Client: My target is a fatty acid kinase subunit A-like C-terminal domain-containing protein from a marine sediment metagenome, possibly just one domain of it.

Target sequence: MTRAKSAVKSIEITRAVRSTQIKGLKIKKKQAIGLLDGDLVTAGDKTTDVLNQVLAKLNLDEAEVITIYQGADTKPAEAEKVSSTIREQHPQLQVEVVNGGQPHYHYIVSVE

Starting antibody Fv: VH: QVQLKESGPGLVAPSQSLSITCTVSGFSLTRANINWVRQPPGKGLEWLGMIVLRGDTYYNSALKSRLSISKDNSKSQVFLKMNSLHTDDTARYYCARLWYSSLGYWGQGTTLTVSS VL: DIQMTQSPASLSASVGETVTITCRASGNIIIYLAWYQQKQGKSPQLLVYYVNNLADGVPSRFSGSGSGTQYSLKINSLQPEDFGSYYCQHYYTALRTFGGGTKLEIK

Folding the sequences together gives this model.
Amino acid sequence: MTRAKSAVKSIEITRAVRSTQIKGLKIKKKQAIGLLDGDLVTAGDKTTDVLNQVLAKLNLDEAEVITIYQGADTKPAEAEKVSSTIREQHPQLQVEVVNGGQPHYHYIVSVE
Amino acid sequence: QVQLKESGPGLVAPSQSLSITCTVSGFSLTRANINWVRQPPGKGLEWLGMIVLRGDTYYNSALKSRLSISKDNSKSQVFLKMNSLHTDDTARYYCARLWYSSLGYWGQGTTLTVSS
Amino acid sequence: DIQMTQSPASLSASVGETVTITCRASGNIIIYLAWYQQKQGKSPQLLVYYVNNLADGVPSRFSGSGSGTQYSLKINSLQPEDFGSYYCQHYYTALRTFGGGTKLEIK
Repeated sequence: MTRAKSAVKSIEITRAVRSTQIKGLKIKKKQAIGLLDGDLVTAGDKTTDVLNQVLAKLNLDEAEVITIYQGADTKPAEAEKVSSTIREQHPQLQVEVVNGGQPHYHYIVSVE
Repeated sequence: QVQLKESGPGLVAPSQSLSITCTVSGFSLTRANINWVRQPPGKGLEWLGMIVLRGDTYYNSALKSRLSISKDNSKSQVFLKMNSLHTDDTARYYCARLWYSSLGYWGQGTTLTVSS
Repeated sequence: DIQMTQSPASLSASVGETVTITCRASGNIIIYLAWYQQKQGKSPQLLVYYVNNLADGVPSRFSGSGSGTQYSLKINSLQPEDFGSYYCQHYYTALRTFGGGTKLEIK
């Protein structure tokens, strides 16, 4: 089985289980948090805003495909709006949406 | 080193057509999104359009009927064509490459004068 | 279409002063805003992307801020090389509209 190369970027959007502080970033319980390749990089009130902030840390102009894995707790209408917004903002990307069904992670996103 | 260079006719009569070429080096057009921007003398910047890495094009809605952007990946060239020129189309024309969705790399620009 | 209203159109200031230039968007553009500097006779150069990220080589006296529909570029302790024109641009949609520009002149 061949694993994806390190050039593939992975994004995870979830909510904090407890209040904490990591690398100077204050996190409140239930706050949306964004991870890039496993590293916490941002937090905010809305999961969709946090996703946008994580994506902004990547140069998407050379990317070709983004795959959005919708979590079990995410409504289909929200996921559709997220995908349509990404298509509009990044017309060069091929955007795929998959019903991932994963618990706790509102979005898992791969960028290729 | 990333470079973009525009070349064009310099002077064109009204009602004729414009063709400007952006020649790039230091990167492949198959992995770049190229934009066109113009600036009339003494005025601000106006975005004209974009051709993305896979070849799809997007245009300023006010100018769409007169603009065409195309490219030749093998020659490292992007082409801007504009029909039905007016004196108001007199400007410096730039090509630029996206970087973090912003215009991170710019050519030096080429001046077009539309005059009888 | 989202329109960008940039103010002021021109600004006179002295070396060492702090200035602020603003852009207002006609709709919410969230984080999809950049700032460009253009010195006379030169091509524009990217200063700030995604509201508050400095492009490579841009001095820390520049900073961007804002959200929703209101955005600002702040230049602390102006230097002689900072005089020129400044433009904001949104890229929330495929239409990448520029603001009208601000000419920053030495007083």

How does this design sit?

Consultant: All structures and binding outcomes here are computer predictions, not measurements. I number the heavy chain (HC) and light chain (LC) sequentially, without an antibody scheme.

The backbone of HC W99, Y100 and S101 hydrogen-bonds to target D61, while HC V52, L53 and Y58 rest against the target loop carrying P91 and Q92. The LC meets helical target residues, including N52, A56 and Q89. This design is our first lead.

Client: The first round changes HC N to D at position 33 and Y to F at position 58, plus LC I to L at position 31 and Y to W at position 91. What happens?

Consultant: HC N33 bonds to target D61's backbone and touches Q92, and HC Y58 lies against P91. LC I31 grazes N52, Q53 and A56, and LC Y91 grazes Q89. Predicted binding is greatly reduced. HC F58 still meets P91, LC L31 contacts N52 and Q53, and LC W91 bonds to Q89. But HC D33 puts a negative charge beside D61, and that repulsion may outweigh the rest.

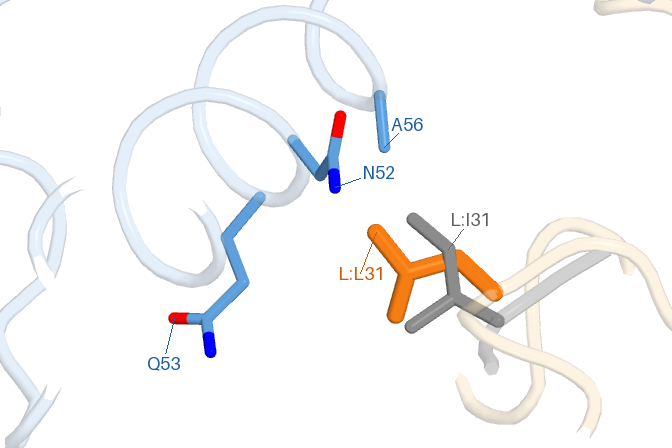
LC I to L at position 31 near target N52, Q53 and A56, with old side chains gray, new ones orange and target residues blue. The close-ups each come from a single predicted structure, whose polar contacts are dashed; the text follows the consensus of the predictions, so the two can differ.

Client: What about LC Y to M at position 92?

Consultant: The tyrosine lies against target T85 and Q89. Predicted binding is improved, and this becomes the current lead. Methionine only brushes T85, E88 and Q89, so the contacts don't explain the gain.

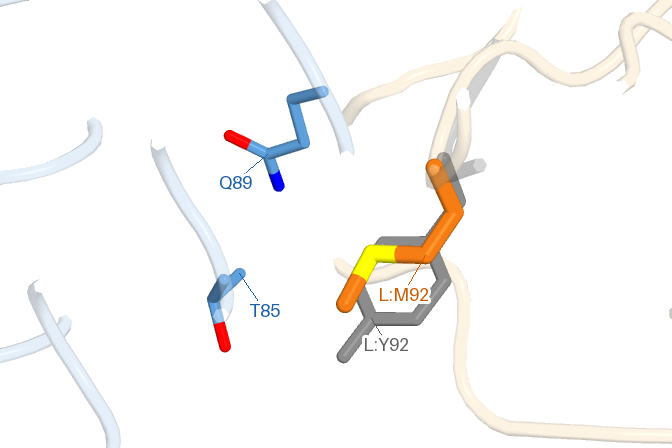
LC Y to M at position 92, with target T85 and Q89.

Client: Next come HC N to M at position 33 and R to P at position 54, with LC R to T at position 96.

Consultant: These residues hydrogen-bond to the target backbone: HC N33 at D61, HC R54 at Q92 and LC R96 at Q89. N33 also touches Q92. The set leaves predicted binding sharply reduced, with no reliable placement of the antibody. Losing those polar side chains is a plausible cause, though I can't separate their effects.

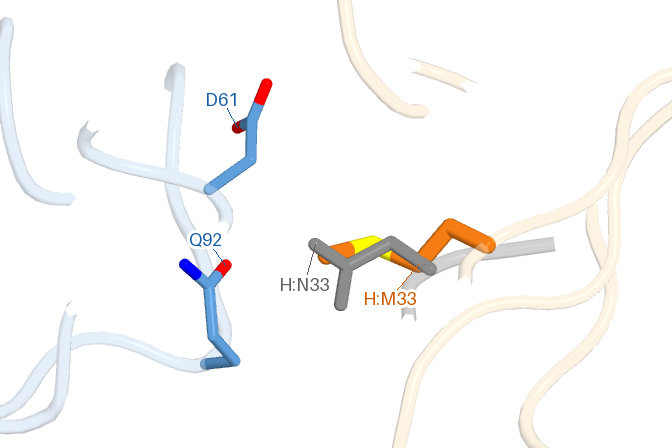
HC N to M at position 33, with target D61 and Q92.

Client: And HC R to H at position 31, R to Q at position 97 and L to D at position 98?

Consultant: HC R31 bonds to target E62's backbone and forms a salt bridge with E64. HC R97 pairs with E62, and HC L98 rests on D61. Here predicted binding is heavily reduced. Both salt bridges go, and HC D98 sits against the like-charged D61. Removing positive charge while adding negative charge probably suits this acidic patch poorly.

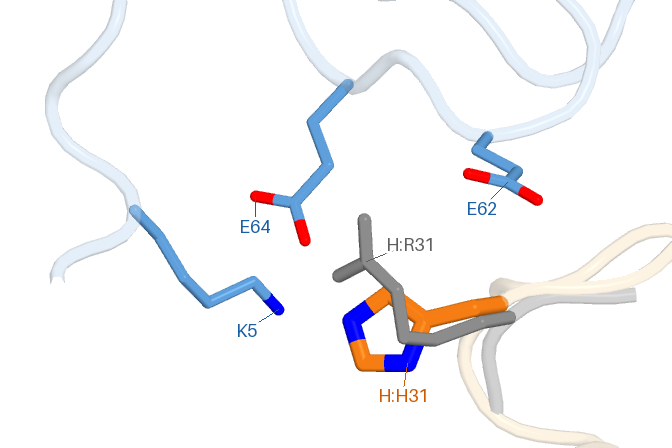
HC R to H at position 31, with target K5, E62 and E64.

Client: Suppose we change HC R to W at position 54, and LC Y to H at position 32, Y to S at position 50 and R to L at position 96?

Consultant: HC R54 and LC R96 bond to the backbone of target Q92 and Q89, respectively. LC Y32 bonds to N52 and Q89, and LC Y50 covers A56. Predicted binding is reduced by a wide margin, and no trustworthy complex emerges. Disturbing contacts on both chains may simply be too much.

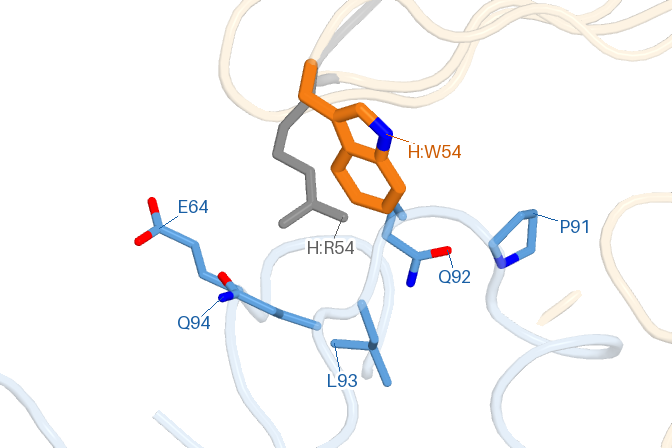
HC R to W at position 54, overlaid on the earlier design's pose, with target E64, P91, Q92, L93 and Q94.

Client: How about HC T to S at position 30 alone?

Consultant: The threonine has no lasting contact with the target. Predicted binding is essentially unchanged, so the current lead stays. Serine makes none either, which likely explains why the lost methyl group hardly matters.

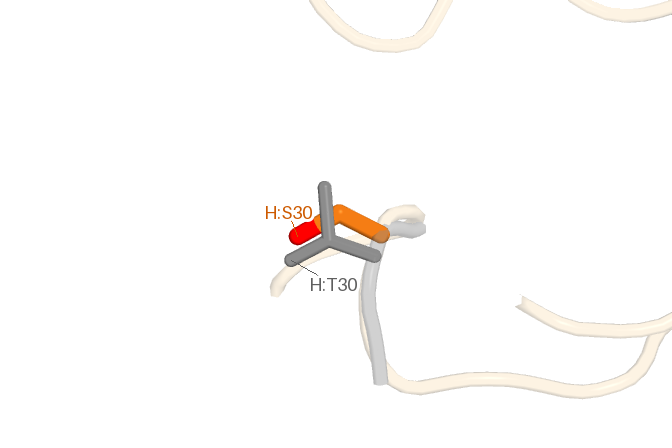
HC T to S at position 30, with no target residue near enough to draw.

Client: Now HC V to S at position 52 and Y to N at position 100, plus LC T to H at position 93.

Consultant: HC V52 touches target Q92, and LC T93 skims E88. HC Y100 lies against L58 and N59, its backbone bonding to N59 and D61. The result is much reduced predicted binding. HC N100 trades those contacts for a bond to L60's backbone, HC S52 only grazes P91, and LC H93 still skims E88. The smaller HC side chains may fill the interface less well.

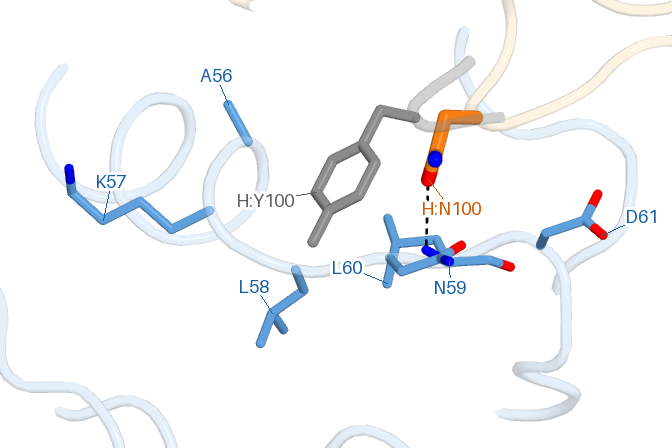
HC Y to N at position 100, with target A56 through D61.

Client: What of HC L to K at position 53 and L to S at position 98, with LC I to L at position 30 and Y to L at position 91?

Consultant: HC L53 rests on target Q92 and HC L98 on D61, while LC I30 and Y91 just brush N52 and Q89, respectively. Together the substitutions give improved predicted binding, and all enter the current lead.

HC K53 keeps the Q92 contact, bonds to the backbone of D61 and A63, and forms a salt bridge with E64. HC S98 hydrogen-bonds to D61. Both LC leucines make only faint contact, and HC R97 loses its salt bridge with E62. Offering hydrogen-bond donors to an acidic patch probably helps, though no substitution is isolated.

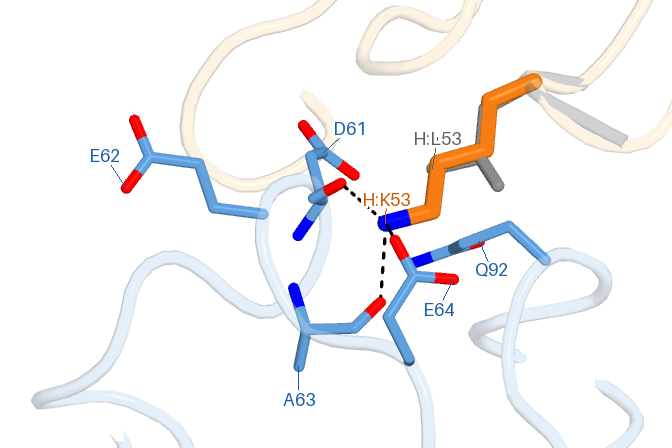
HC L to K at position 53, with target D61, E62, A63, E64 and Q92.

Client: Then HC T to S at position 30 again, with LC V to A at position 51 and A to V at position 94?

Consultant: HC T30 and LC V51 have no persistent target contact. LC A94 touches target P91 and shares a backbone-to-backbone bond with E88. Predicted binding is improved, making this the current lead. LC V94 keeps those contacts and also presses against E88, while the other two still make none. Elsewhere, LC Y32 gains H90 and LC L30's backbone bonds to N52. The valine's extra bulk may give a snugger fit, but the credit belongs to the set.

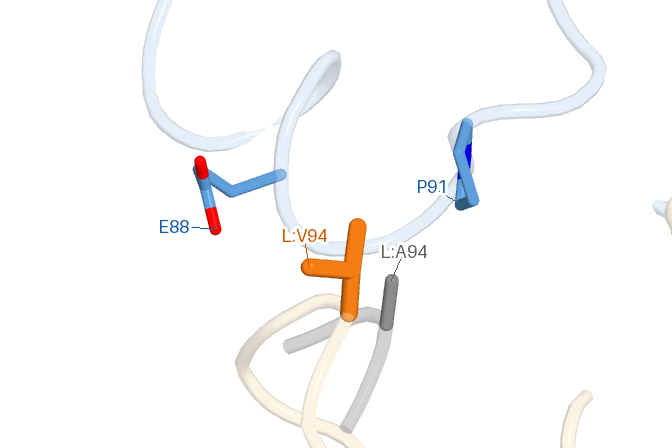
LC A to V at position 94, with target E88 and P91.

Client: Consider HC S to E at position 98 and S to G at position 101, with LC M to Y at position 92.

Consultant: HC S98 and the backbone of HC S101 bond to target D61, and LC M92 now rests on Q89. This round sees predicted binding strongly reduced. LC Y92 contacts T85 and Q89, but HC E98 and G101 hardly reach D61. Glutamate is a poor partner for aspartate, and glycine may loosen the loop.

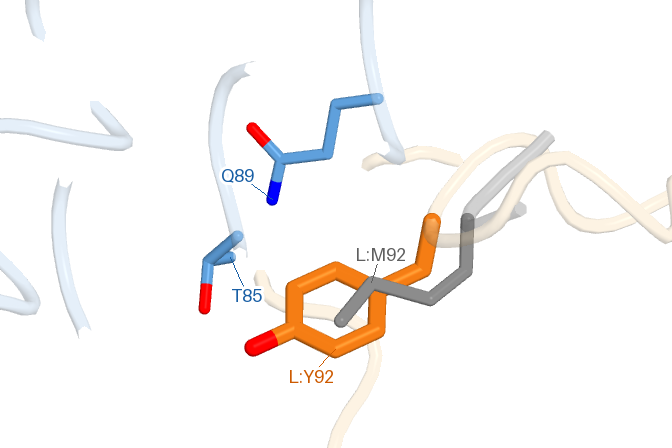
LC M to Y at position 92, with target T85 and Q89.

Client: What about HC S to A at position 98, with LC Y to V at position 32 and Y to V at position 50?

Consultant: HC S98 bonds to target D61. LC Y32 both bonds to and lies against Q89 and H90, and LC Y50 covers A56. Predicted binding is greatly reduced. LC V50 still meets A56, but HC A98 touches D61 without bonding, and LC V32 only grazes Q89. The lost hydroxyls and aromatic reach are likely contributors.

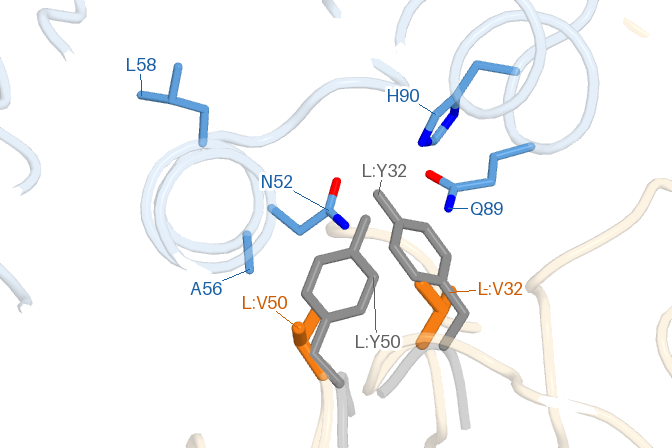
LC Y to V at positions 32 and 50, with target N52, A56, L58, Q89 and H90.

Client: And HC R to T at position 31 alone?

Consultant: In the current lead, this arginine merely brushes target D61. Predicted binding stays about the same, and the substitution isn't kept. Threonine brushes D61 too. With its earlier bonds to E62 and E64 already gone, the arginine apparently has little to lose.

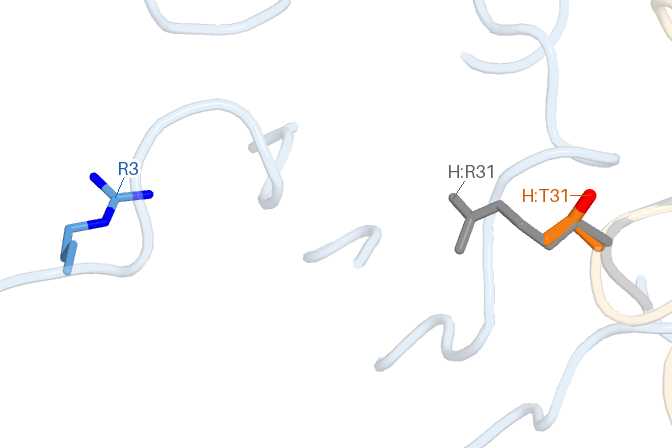
HC R to T at position 31, with target R3.

Client: How does LC Y to N at position 32 fare alone?

Consultant: That tyrosine holds target Q89 and H90 through packing and hydrogen bonds. Predicted binding is reduced. Asparagine scarcely reaches Q89, and the bonds from HC S98 to D61 and LC L30 to N52 also disappear. Polarity alone seems insufficient without the ring's length and surface.

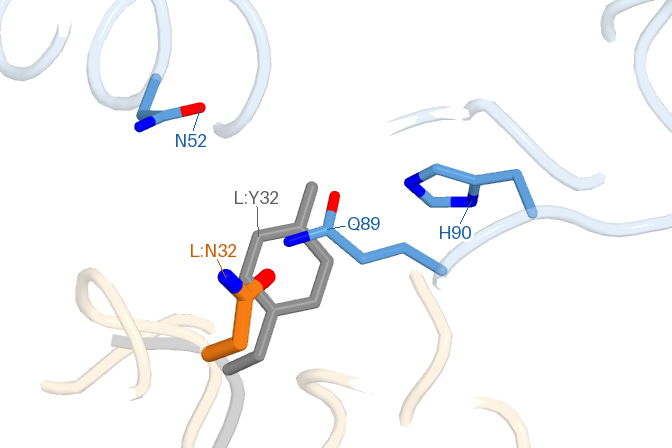
LC Y to N at position 32, with target N52, Q89 and H90.

Client: Next are HC S to R at position 98 and Y to L at position 100, with LC Y to I at position 32 and L to F at position 91.

Consultant: HC S98 bonds to target D61, HC Y100 engages L58, N59 and D61, LC Y32 holds Q89 and H90, and LC L91 skims Q89. Predicted binding is severely reduced, and the antibody finds no dependable position. Arginine complements D61's charge but may be too large here, and losing both tyrosines could also account for the result.

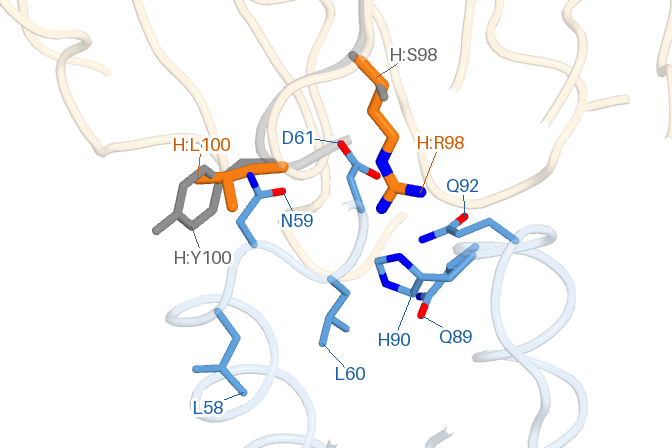
HC Y to L at position 100 and S to R at position 98, overlaid on the earlier design's pose, with target L58 through D61, Q89, H90 and Q92.

Client: And HC Y to S at position 58, S to A at position 98 and Y to S at position 100?

Consultant: HC Y58 lies on target P91, HC S98 bonds to D61, and HC Y100 covers L58 and N59. Once more, predicted binding is far reduced. HC S100 keeps the backbone bonds to N59 and D61 but loses the packing. HC S58 loses P91, and HC A98 hardly touches D61. Backbone bonds apparently cannot make up for the missing side-chain contacts.

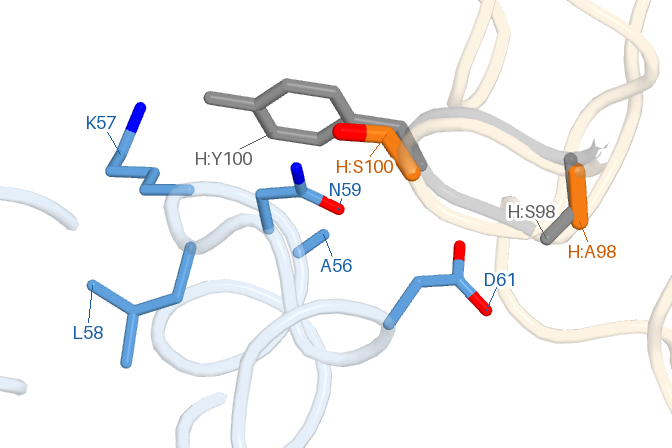
HC Y to S at position 100 and S to A at position 98, with target A56, K57, L58, N59 and D61.

Client: Which design is best overall?

Consultant: The lead from the ninth round, with a confidently modelled interface and predicted binding greatly improved over the start. It carries HC S30, K53 and S98, and LC L30, A51, L91, M92 and V94.

Final sequence: VH: QVQLKESGPGLVAPSQSLSITCTVSGFSLSRANINWVRQPPGKGLEWLGMIVKRGDTYYNSALKSRLSISKDNSKSQVFLKMNSLHTDDTARYYCARSWYSSLGYWGQGTTLTVSS VL: DIQMTQSPASLSASVGETVTITCRASGNILIYLAWYQQKQGKSPQLLVYYANNLADGVPSRFSGSGSGTQYSLKINSLQPEDFGSYYCQHLMTVLRTFGGGTKLEIK

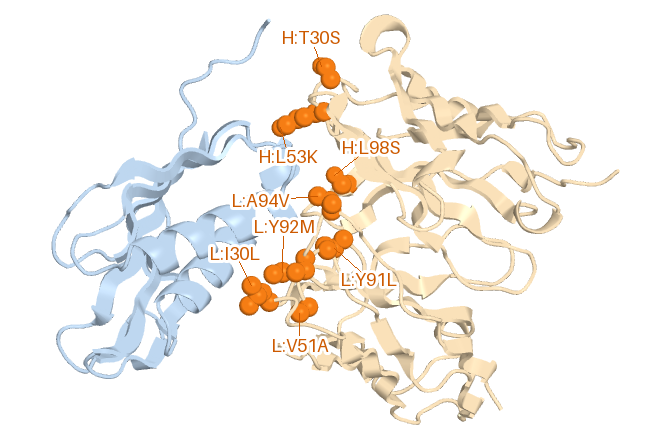
The whole final complex, with the target pale blue, the binder pale orange and side chains that differ from the start as orange spheres.

Client: So what does this target want from a binder?

Consultant: Around target D61 and E64, the predictions favor hydrogen-bond donors and well-placed positive charge: HC N33, a small hydroxyl at HC 98, the backbone of HC 99 to 101, and lysine at HC 53. They favor tyrosine at LC 32 against Q89 and H90, and methionine over tyrosine at LC 92, each supported by a single substitution.

Grouped substitutions suggest keeping aromatic rings at HC 100 over L58 and N59 and at HC 58 over P91, valine at LC 94 beside E88, and arginines at HC 54 and LC 96 for the target backbone. HC 30 and, in the final design, HC 31 appear tolerant. The predictions argue against acidic side chains near D61 and against shrinking the tyrosines at LC 32 and HC 100.